# Side-chain swaps in a minibinder against a Lentimicrobium acylphosphatase-like protein

A phenylalanine projecting from a helix marked the binding site on the target, an acylphosphatase-like domain-containing protein from Lentimicrobium sp. Facing it were the strands of an 87-residue minibinder. All structures were predicted, and every verdict on binding was computed from their interfaces rather than measured.

Target sequence: MNVRSEIRFSRVKHADGFGFNCMKTAYTLDVKGRLDCYPEGDNQIIAEADENNLNAFIAWIKDNIDDDSQLTCYNSLNYSGVYKEFDIFLHASIPL

Starting binder: SIDELRKMFDDVQTVRADGVLEVILSRKFRKKDLNDVVIQRTIDRVKEILLSLSSDGTIEVDIFVMPAASDPDGNYVTLFINAIPNV

A model of the two together, with the target as the first chain:
């Protein structure tokens, strides 16, 4: 069953390949959506996939963020199906 | 320069934080045009362009290749490159 999740977390470390590995993992698991990296280290992912694959993707994210980071997952109101790939978006220069 | 990368690739994204630079590159190829020789030459050229940004001459590189998005005939692939010069 195709599901949608919005995933939010903060990362202290930047420019370390996390986004690239996130994209690689999403493609491997057939997860569609986007990663948005915001200033001050905020990260937001919209992810749409089969439920089992989405759960595996979330587990990967948990294993690859800082141990003390809080990860928040929100169920979307609706699976949209508008994403045909998983993209990375880097918003403005990251301060500090 | 980064402008040289923009001539070689369909997409170039950079992030710089705390003295570290990460460069994410992608380019669509016909399947018949991409092989190990082309991949290695592309990586070597990326390293040459980014070498002046490395403090010790090292650049971490990772790649992957997947079917191109919105390609119903399956004739194209996208090469993704992640490059992190040690700054």
């Amino acid at each position: 069953m195709n599901v949608r999740s919005e995933i939010r977390f903060s990362r202290v470390k930047h420019a370390d390949g996390f986004g690239f590995n996130c994209m690689k993992t999403a493609y491997t698991l057939d997860v569609k959506g986007r990663l948005d990296c915001y200033p001050e280290g905020d990260n937001q992912i919209i992810a749409e996939a089969d439920e089992n694959n989405l759960n595996a993707f979330i587990a990967w994210i948990k294993d690859n963020i800082d141990d003390d980071s809080q990860l928040t997952c929100y169920n979307s109101l609706n699976y949209s199906g508008v994403y045909k790939e998983f993209d990375i978006f880097l918003h403005a220069s990251i301060p500090l | 320069s980064i402008d040289e990368l923009r001539k070689m690739f369909d997409d170039v994204q950079t992030v710089r934080a705390d003295g570290v630079l990460e460069v994410i590159l992608s380019r669509k190829f016909r399947k018949k045009d991409l092989n190990d020789v082309v991949i290695q030459r592309t990586i070597d050229r990326v390293k040459e362009i980014l070498l002046s940004l490395s403090s010790d001459g090292t650049i971490e590189v990772d790649i992957f290749v997947m079917p191109a998005a919105s390609d119903p005939d399956g004739n194209y692939v996208t090469l993704f490159i992640n490059a992190i010069p040690n700054v």

That phenylalanine, Phe20, initially met binder Ile24, Asp62, Phe64, Phe80 and Asn82. Binder Phe64 also lay against Met23, Lys24 and Tyr27 of the same target helix. Nearby, binder Glu22 hydrogen-bonded to the backbone of target Gly17 in a loop, and binder Gln13 to that of target Ile88 in a strand. Each trial was made from, and compared with, the best design so far, called the reference.

## 1. A17V and I24Q

The swaps A17V and I24Q weakened the modelled interaction and were discarded. Binder position 17, on the first strand, still met target His14, and position 24, on the second, still met target Phe20. These unchanged contacts did not explain the decline.

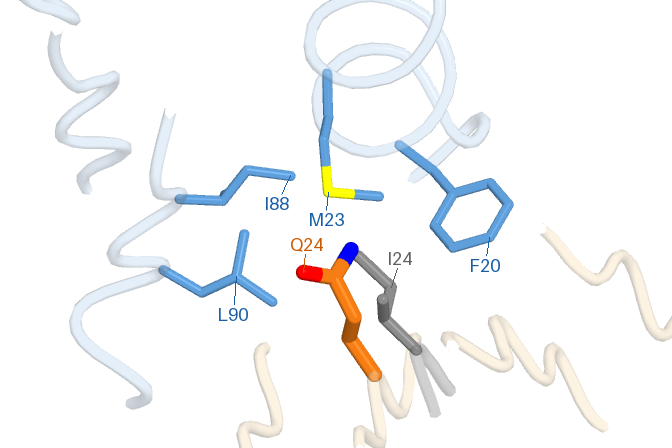
The I24Q swap near target Phe20, Met23, Ile88 and Leu90, with the old side chain gray, the new one orange and target residues blue. Only one of the repeated predictions is pictured each time, with dashes for its possible hydrogen bonds; the description keeps to bonds found in a majority of the models.

## 2. E22K and I84A

With E22K and I84A, the modelled interaction became far weaker, and the reference stood. Binder Glu22 had engaged target Ala15 and Gly17, while Ile84, on the fourth strand, had rested against target Asp16. The variant could not be placed reliably. Lysine cannot accept a backbone hydrogen bond as glutamate can, but either swap might have been responsible.

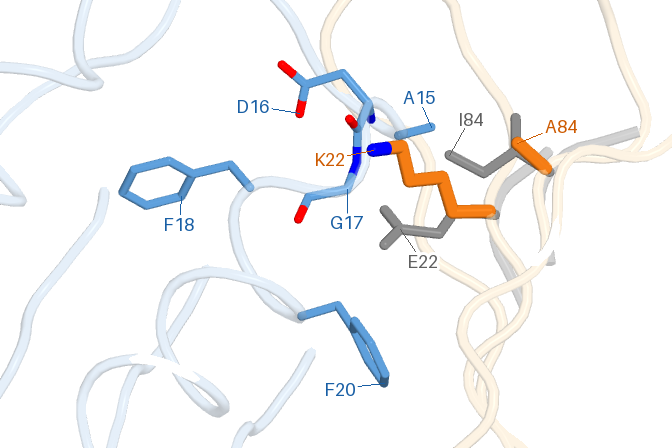
E22K and I84A beside target Ala15, Asp16 and Gly17, with the variant laid onto the earlier pose.

## 3. I63Y

I63Y left the modelled interaction essentially unchanged and was not adopted. At this third-strand position, both isoleucine and tyrosine only grazed target Phe20 and Lys24. Elsewhere, binder Ile24 reached target Ile88 and binder Ile84 left target Asp16, with no evident net effect.

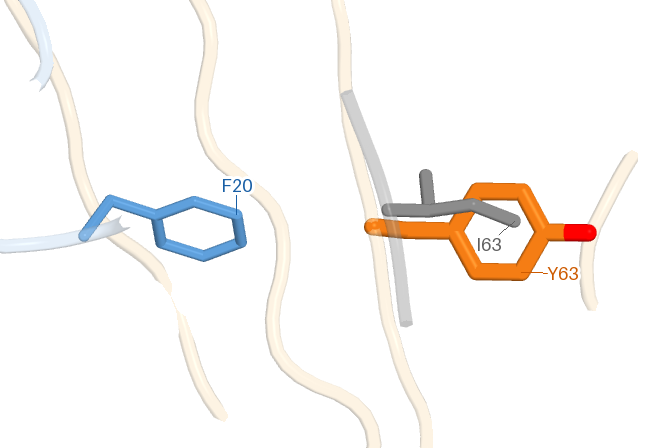
I63Y beside target Phe20.

## 4. Q13W and L21M

Combining Q13W with L21M made the modelled interaction much weaker, so neither was kept. Binder Trp13 still lay against target Leu90 but lacked glutamine's hydrogen bond to the target Ile88 backbone. Binder Met21 reached target Leu96, whereas leucine had only brushed target Ala15. The missing bond was a plausible cause, though the swaps were not separated.

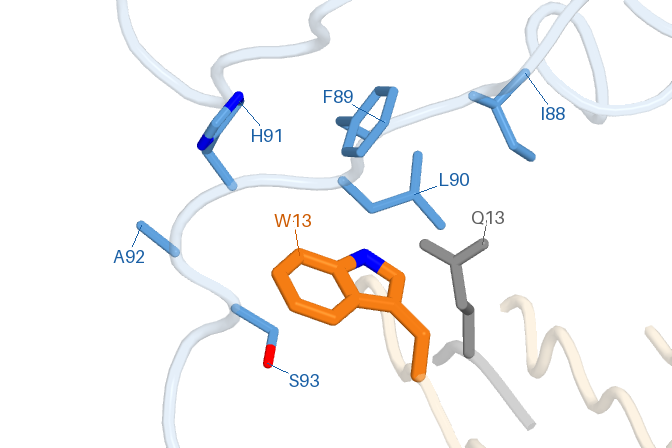
Q13W alongside the target segment from Ile88 to Ser93.

## 5. D11R and I63S

D11R and I63S strengthened the modelled interaction, and both entered the reference. On the binder's first strand, Asp11 had lacked a consistent partner. Arg11 formed a salt bridge with target Asp87 and a hydrogen bond to the target Ile88 backbone, while binder Ser63 merely skimmed target Phe20. Arginine's reach and positive charge offered a likely explanation, although it was not tested alone.

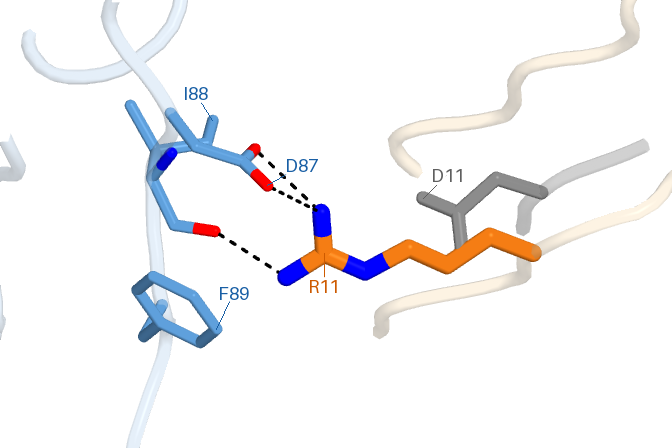
D11R with target Asp87, Ile88 and Phe89.

## 6. I2T, N82T and I84E

The modelled interaction weakened sharply under I2T, N82T and I84E, and all were dropped. Binder Ile2, in the first helix, had touched target Leu96, while binder Asn82 and Ile84 had met target Phe20 and Asp16, respectively. No trustworthy arrangement emerged for the variant, so repulsion between the new glutamate and target Asp16 remained conjecture.

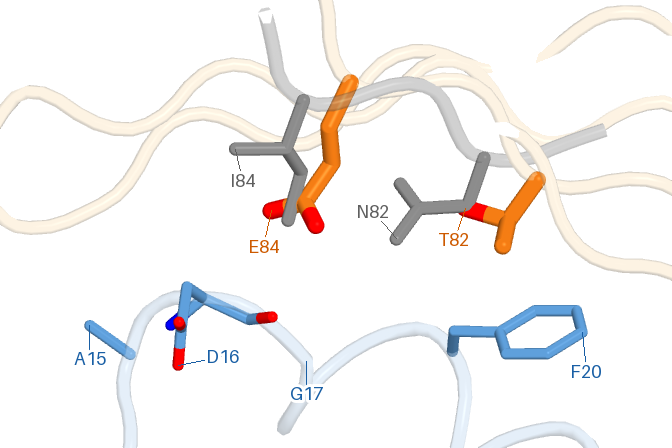
I84E and N82T near target Asp16, Gly17 and Phe20.

## 7. F64N

F64N produced a far weaker modelled interaction and was rejected. From the third strand, binder Phe64 had covered target Phe20, Met23 and Lys24, of which asparagine retained only Lys24. A small polar amide apparently could not replace an aromatic ring on this largely nonpolar helix face.

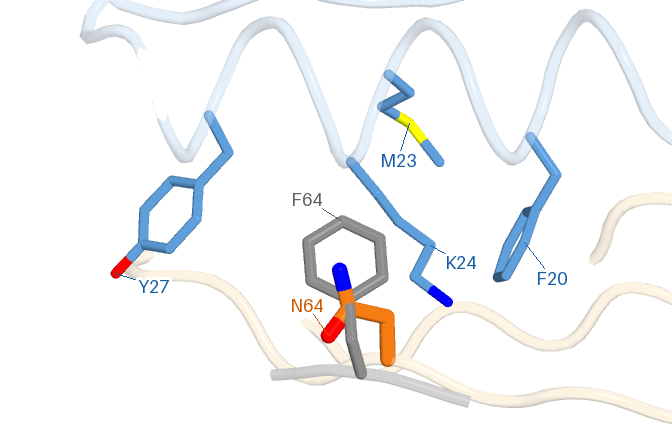
F64N opposite target Phe20, Met23, Lys24 and Tyr27.

## 8. E22F

After E22F, the modelled interaction was much weaker, and glutamate stayed. The new ring touched target His14 and Ala15 but could not hydrogen-bond to the Gly17 backbone. Binder Gln13 also lost a bond to the target Leu90 backbone. Added nonpolar surface seemed a poor exchange for these polar links.

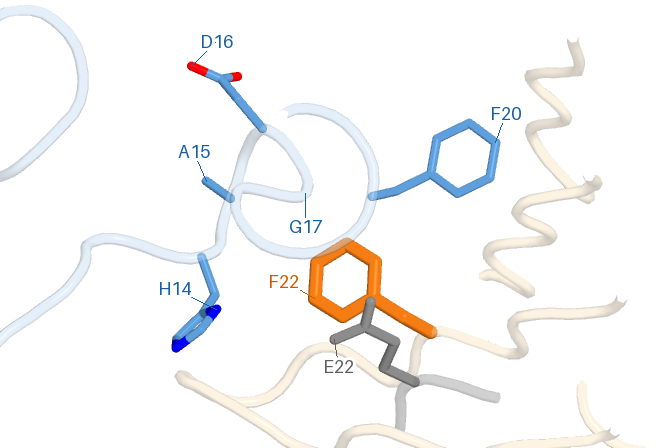
E22F beside the target loop from His14 to Gly17.

## 9. E22Q

E22Q greatly weakened the modelled interaction, leaving the reference as it was. Glutamine bonded to the backbone of target Asp16 instead of Gly17. Binder Val15, Ala17 and Val20 lost their contacts with that loop, and binder Glu60 came near the similarly charged target Asp16. Since glutamine nearly matches glutamate in size, the result suggested a need for the carboxylate itself.

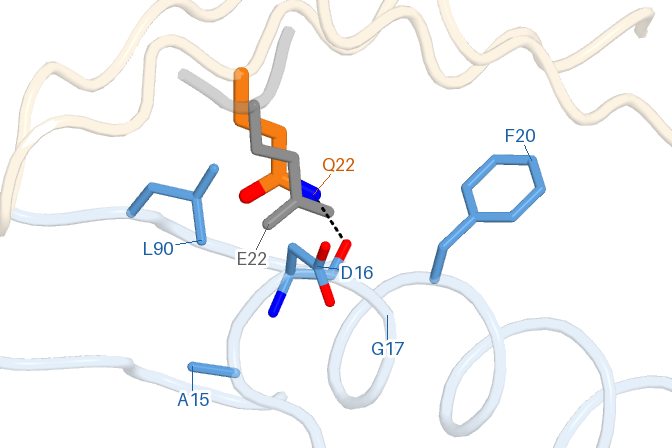
E22Q with target Ala15, Asp16 and Gly17.

## 10. M66V

M66V gave a stronger modelled interaction and was carried forward. Valine preserved this third-strand position's contact with target Tyr27, which now also met binder Phe80 while parting from binder Pro67. A compact, beta-branched residue suits a strand, and may have let the aromatic rings settle closer together.

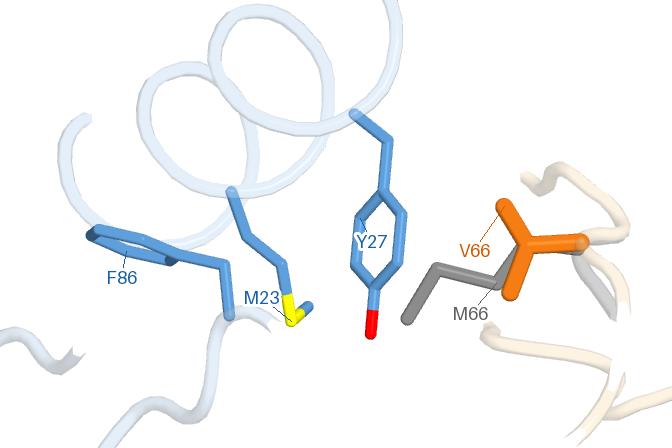
M66V near target Met23, Tyr27 and Phe86.

## 11. D62N, S63P and F64H

Together, D62N, S63P and F64H left the modelled interaction far weaker and were set aside. Binder position 62 lost target Phe20 and its salt bridge to target Lys24. Binder His64 hydrogen-bonded to that lysine but no longer reached target Met23 or Tyr27. The binder shifted, gaining other contacts while losing backbone bonds to target Ile88 and Leu90. Lost charge, a more polar ring and proline within a strand could each have contributed.

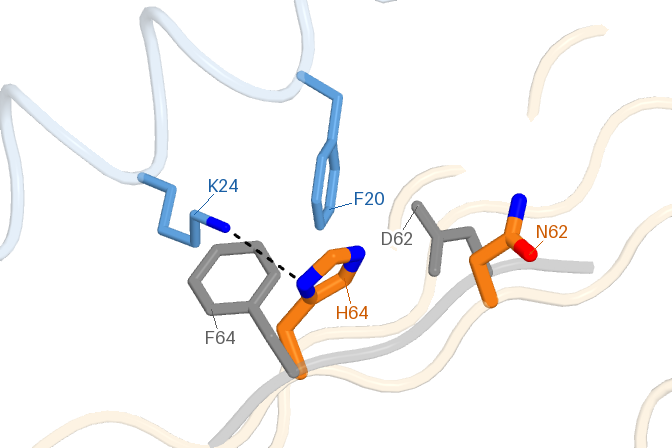
F64H and D62N at target Phe20 and Lys24, with the old binder laid onto the new pose.

## 12. F80V

With F80V, the modelled interaction weakened severely, so phenylalanine was retained. Binder Phe80 had extended from the fourth strand to target Phe20, Met23 and Tyr27, and without it the binder's placement was uncertain. Valine is also hydrophobic, so the ring's size and shape probably mattered.

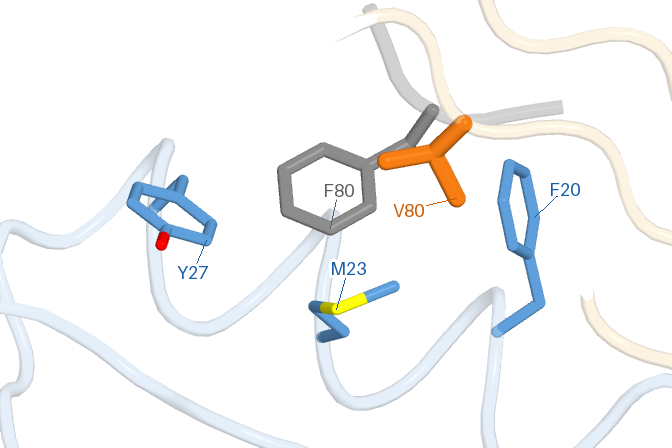
F80V facing target Phe20, Met23 and Tyr27, with the variant laid onto the earlier pose.

## 13. I24T

The modelled interaction grew stronger with I24T, which joined the reference. Threonine kept isoleucine's contact with target Phe20 but gave up target Leu90, which binder Val15 now touched. Binder Ala69 also reached target Lys84. A smaller side chain that remained beta-branched may have eased the surrounding fit.

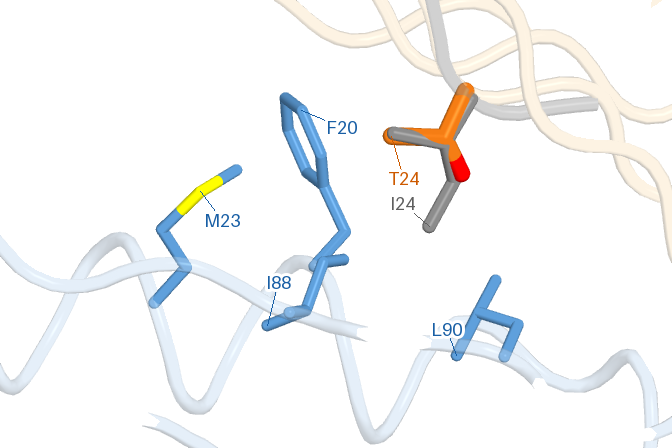
I24T among target Phe20, Met23, Ile88 and Leu90.

## 14. T14S, E22S and A69Q

T14S, E22S and A69Q yielded a much weaker modelled interaction and went no further. Binder Ser14 kept a backbone bond to target Ser93 and added contacts with Ile94 and Leu96, while Gln69, in a binder loop, still met target Lys84 and Glu85. Binder Ser22, however, lost target Ala15 and the Gly17 bond. That loss was the likeliest cause, given the earlier single swaps there.

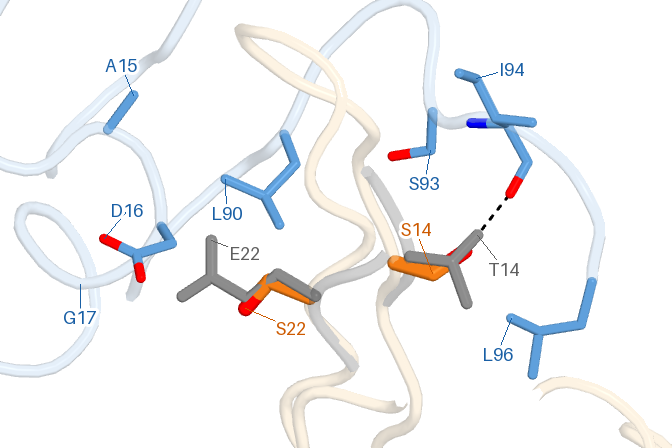
T14S and E22S with target Ala15, Gly17, Ser93, Ile94 and Leu96.

## 15. S70D

S70D made no appreciable difference to the modelled interaction, and the reference kept serine. In this binder loop, aspartate rested against target Lys84, which serine had scarcely reached. Despite the opposite charges, no salt bridge appeared.

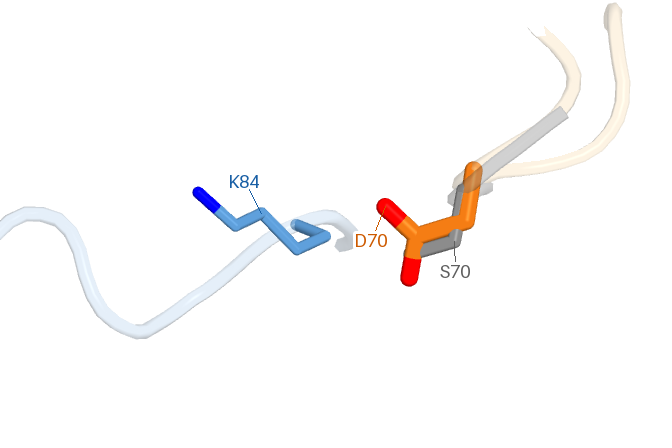
S70D beside target Lys84.

## 16. R11N, S63F and V66P

A weaker modelled interaction followed R11N, S63F and V66P, and none was retained. Binder Asn11 lost arginine's links to target Asp87, Ile88 and Phe89. Binder Phe63 stayed peripheral and Pro66 still met target Tyr27, but binder Phe64 lost target Met23. The result fitted a useful role for arginine, although proline might also have disturbed the third strand.

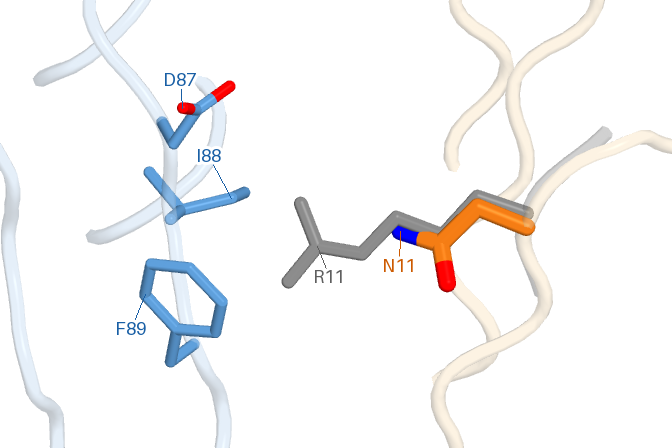
R11N with target Asp87, Ile88 and Phe89.

## 17. S70D and T78I

Pairing S70D with T78I made the modelled interaction far weaker, and the reference stood. The variant had no dependable binding position. Because S70D alone had been neutral, suspicion fell on T78I or the combination. Thr78, on the binder's fourth strand, had made no consistent contact with the target, so the contacts offered no explanation.

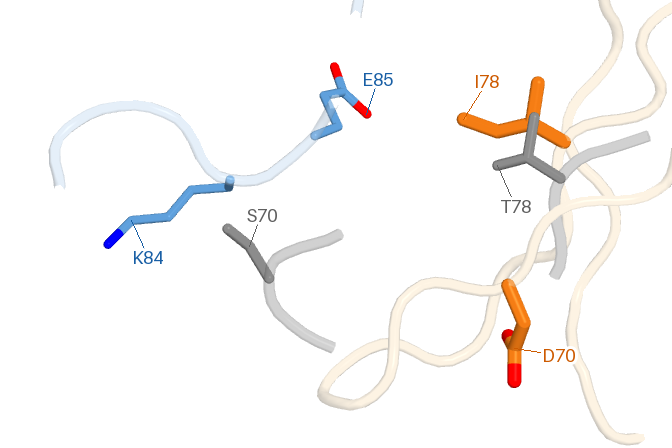
S70D and T78I with target Lys84 and Glu85, the variant laid onto the earlier pose.

## 18. A17S, T24V and P85L

A17S, T24V and P85L made the modelled interaction stronger, and all passed into the reference. Binder Ser17 still touched target His14, and binder position 85 remained without a regular partner. Binder Val24 kept target Phe20 and added Ile88 and Leu90. Exchanging threonine's hydroxyl for a methyl plausibly suited these nonpolar neighbours, though its contribution was not isolated.

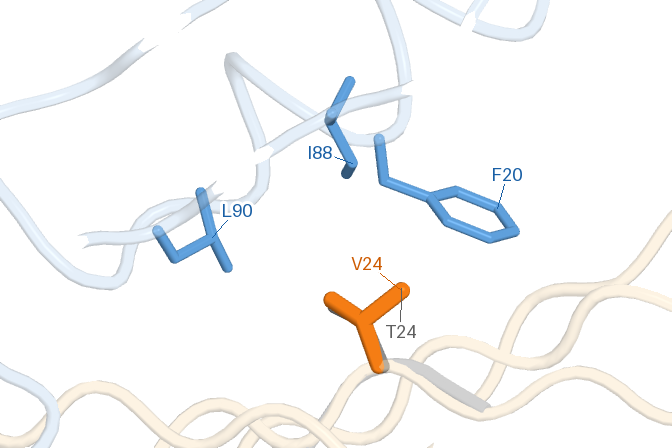
T24V among target Phe20, Ile88 and Leu90.

## 19. N82M

The modelled interaction held about level with N82M, which was not taken up. Methionine kept asparagine's contact with target Phe20 and added Gly17, while binder Glu22 gained a bond to the target Asp16 backbone. The extra contacts brought no clear predicted benefit.

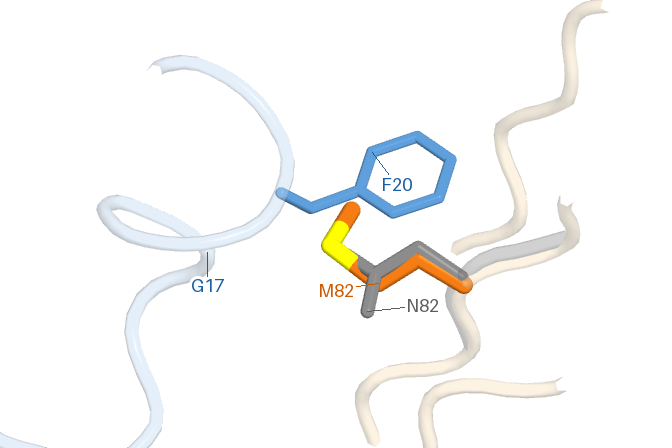
N82M beside target Gly17 and Phe20.

## The resulting design

The best design came from trial 18, with a modelled interaction far stronger than at the start and a confidently predicted interface. Relative to the starting binder, it carried D11R, A17S, I24V, I63S, M66V and P85L.

Final binder: SIDELRKMFDRVQTVRSDGVLEVVLSRKFRKKDLNDVVIQRTIDRVKEILLSLSSDGTIEVDSFVVPAASDPDGNYVTLFINAILNV

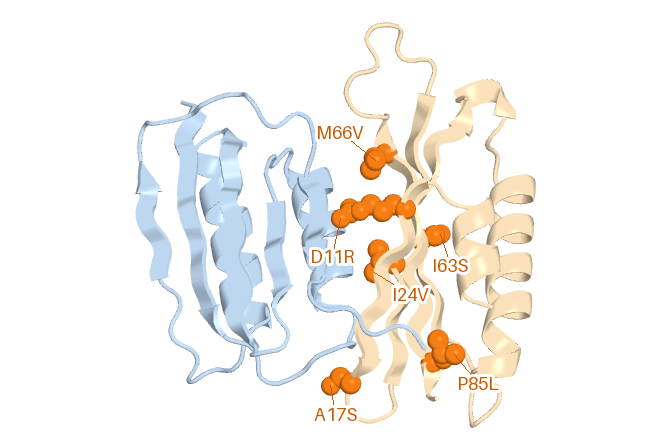
The final complex, with the target pale blue, the binder pale orange and side chains that differ from the start as orange spheres.

## What the target asked of a binder

Against the target helix bearing Phe20, Met23 and Tyr27, the predictions favored phenylalanines at binder positions 64 and 80, flanked by compact, beta-branched residues at 24 and 66, both finally valine. Binder Asp62 supplied a salt bridge to target Lys24, though it was never varied alone.

Around this nonpolar centre, they favored side chains that hydrogen-bonded to the target backbone. Binder Glu22, opposite target Gly17, was the clearest case, since every variant replacing it fared far worse. Combined swaps also supported binder Gln13 and Arg11 along the target strand. In the final model, that arginine bonded to target Ile88 and lay against Phe89, without its earlier salt bridge.

The predictions argued against shrinking either phenylalanine, replacing Glu22 even with glutamine and, less certainly, placing proline in the third strand. They favored preserving the aromatic centre and its neighbouring backbone bonds over simply adding contacts.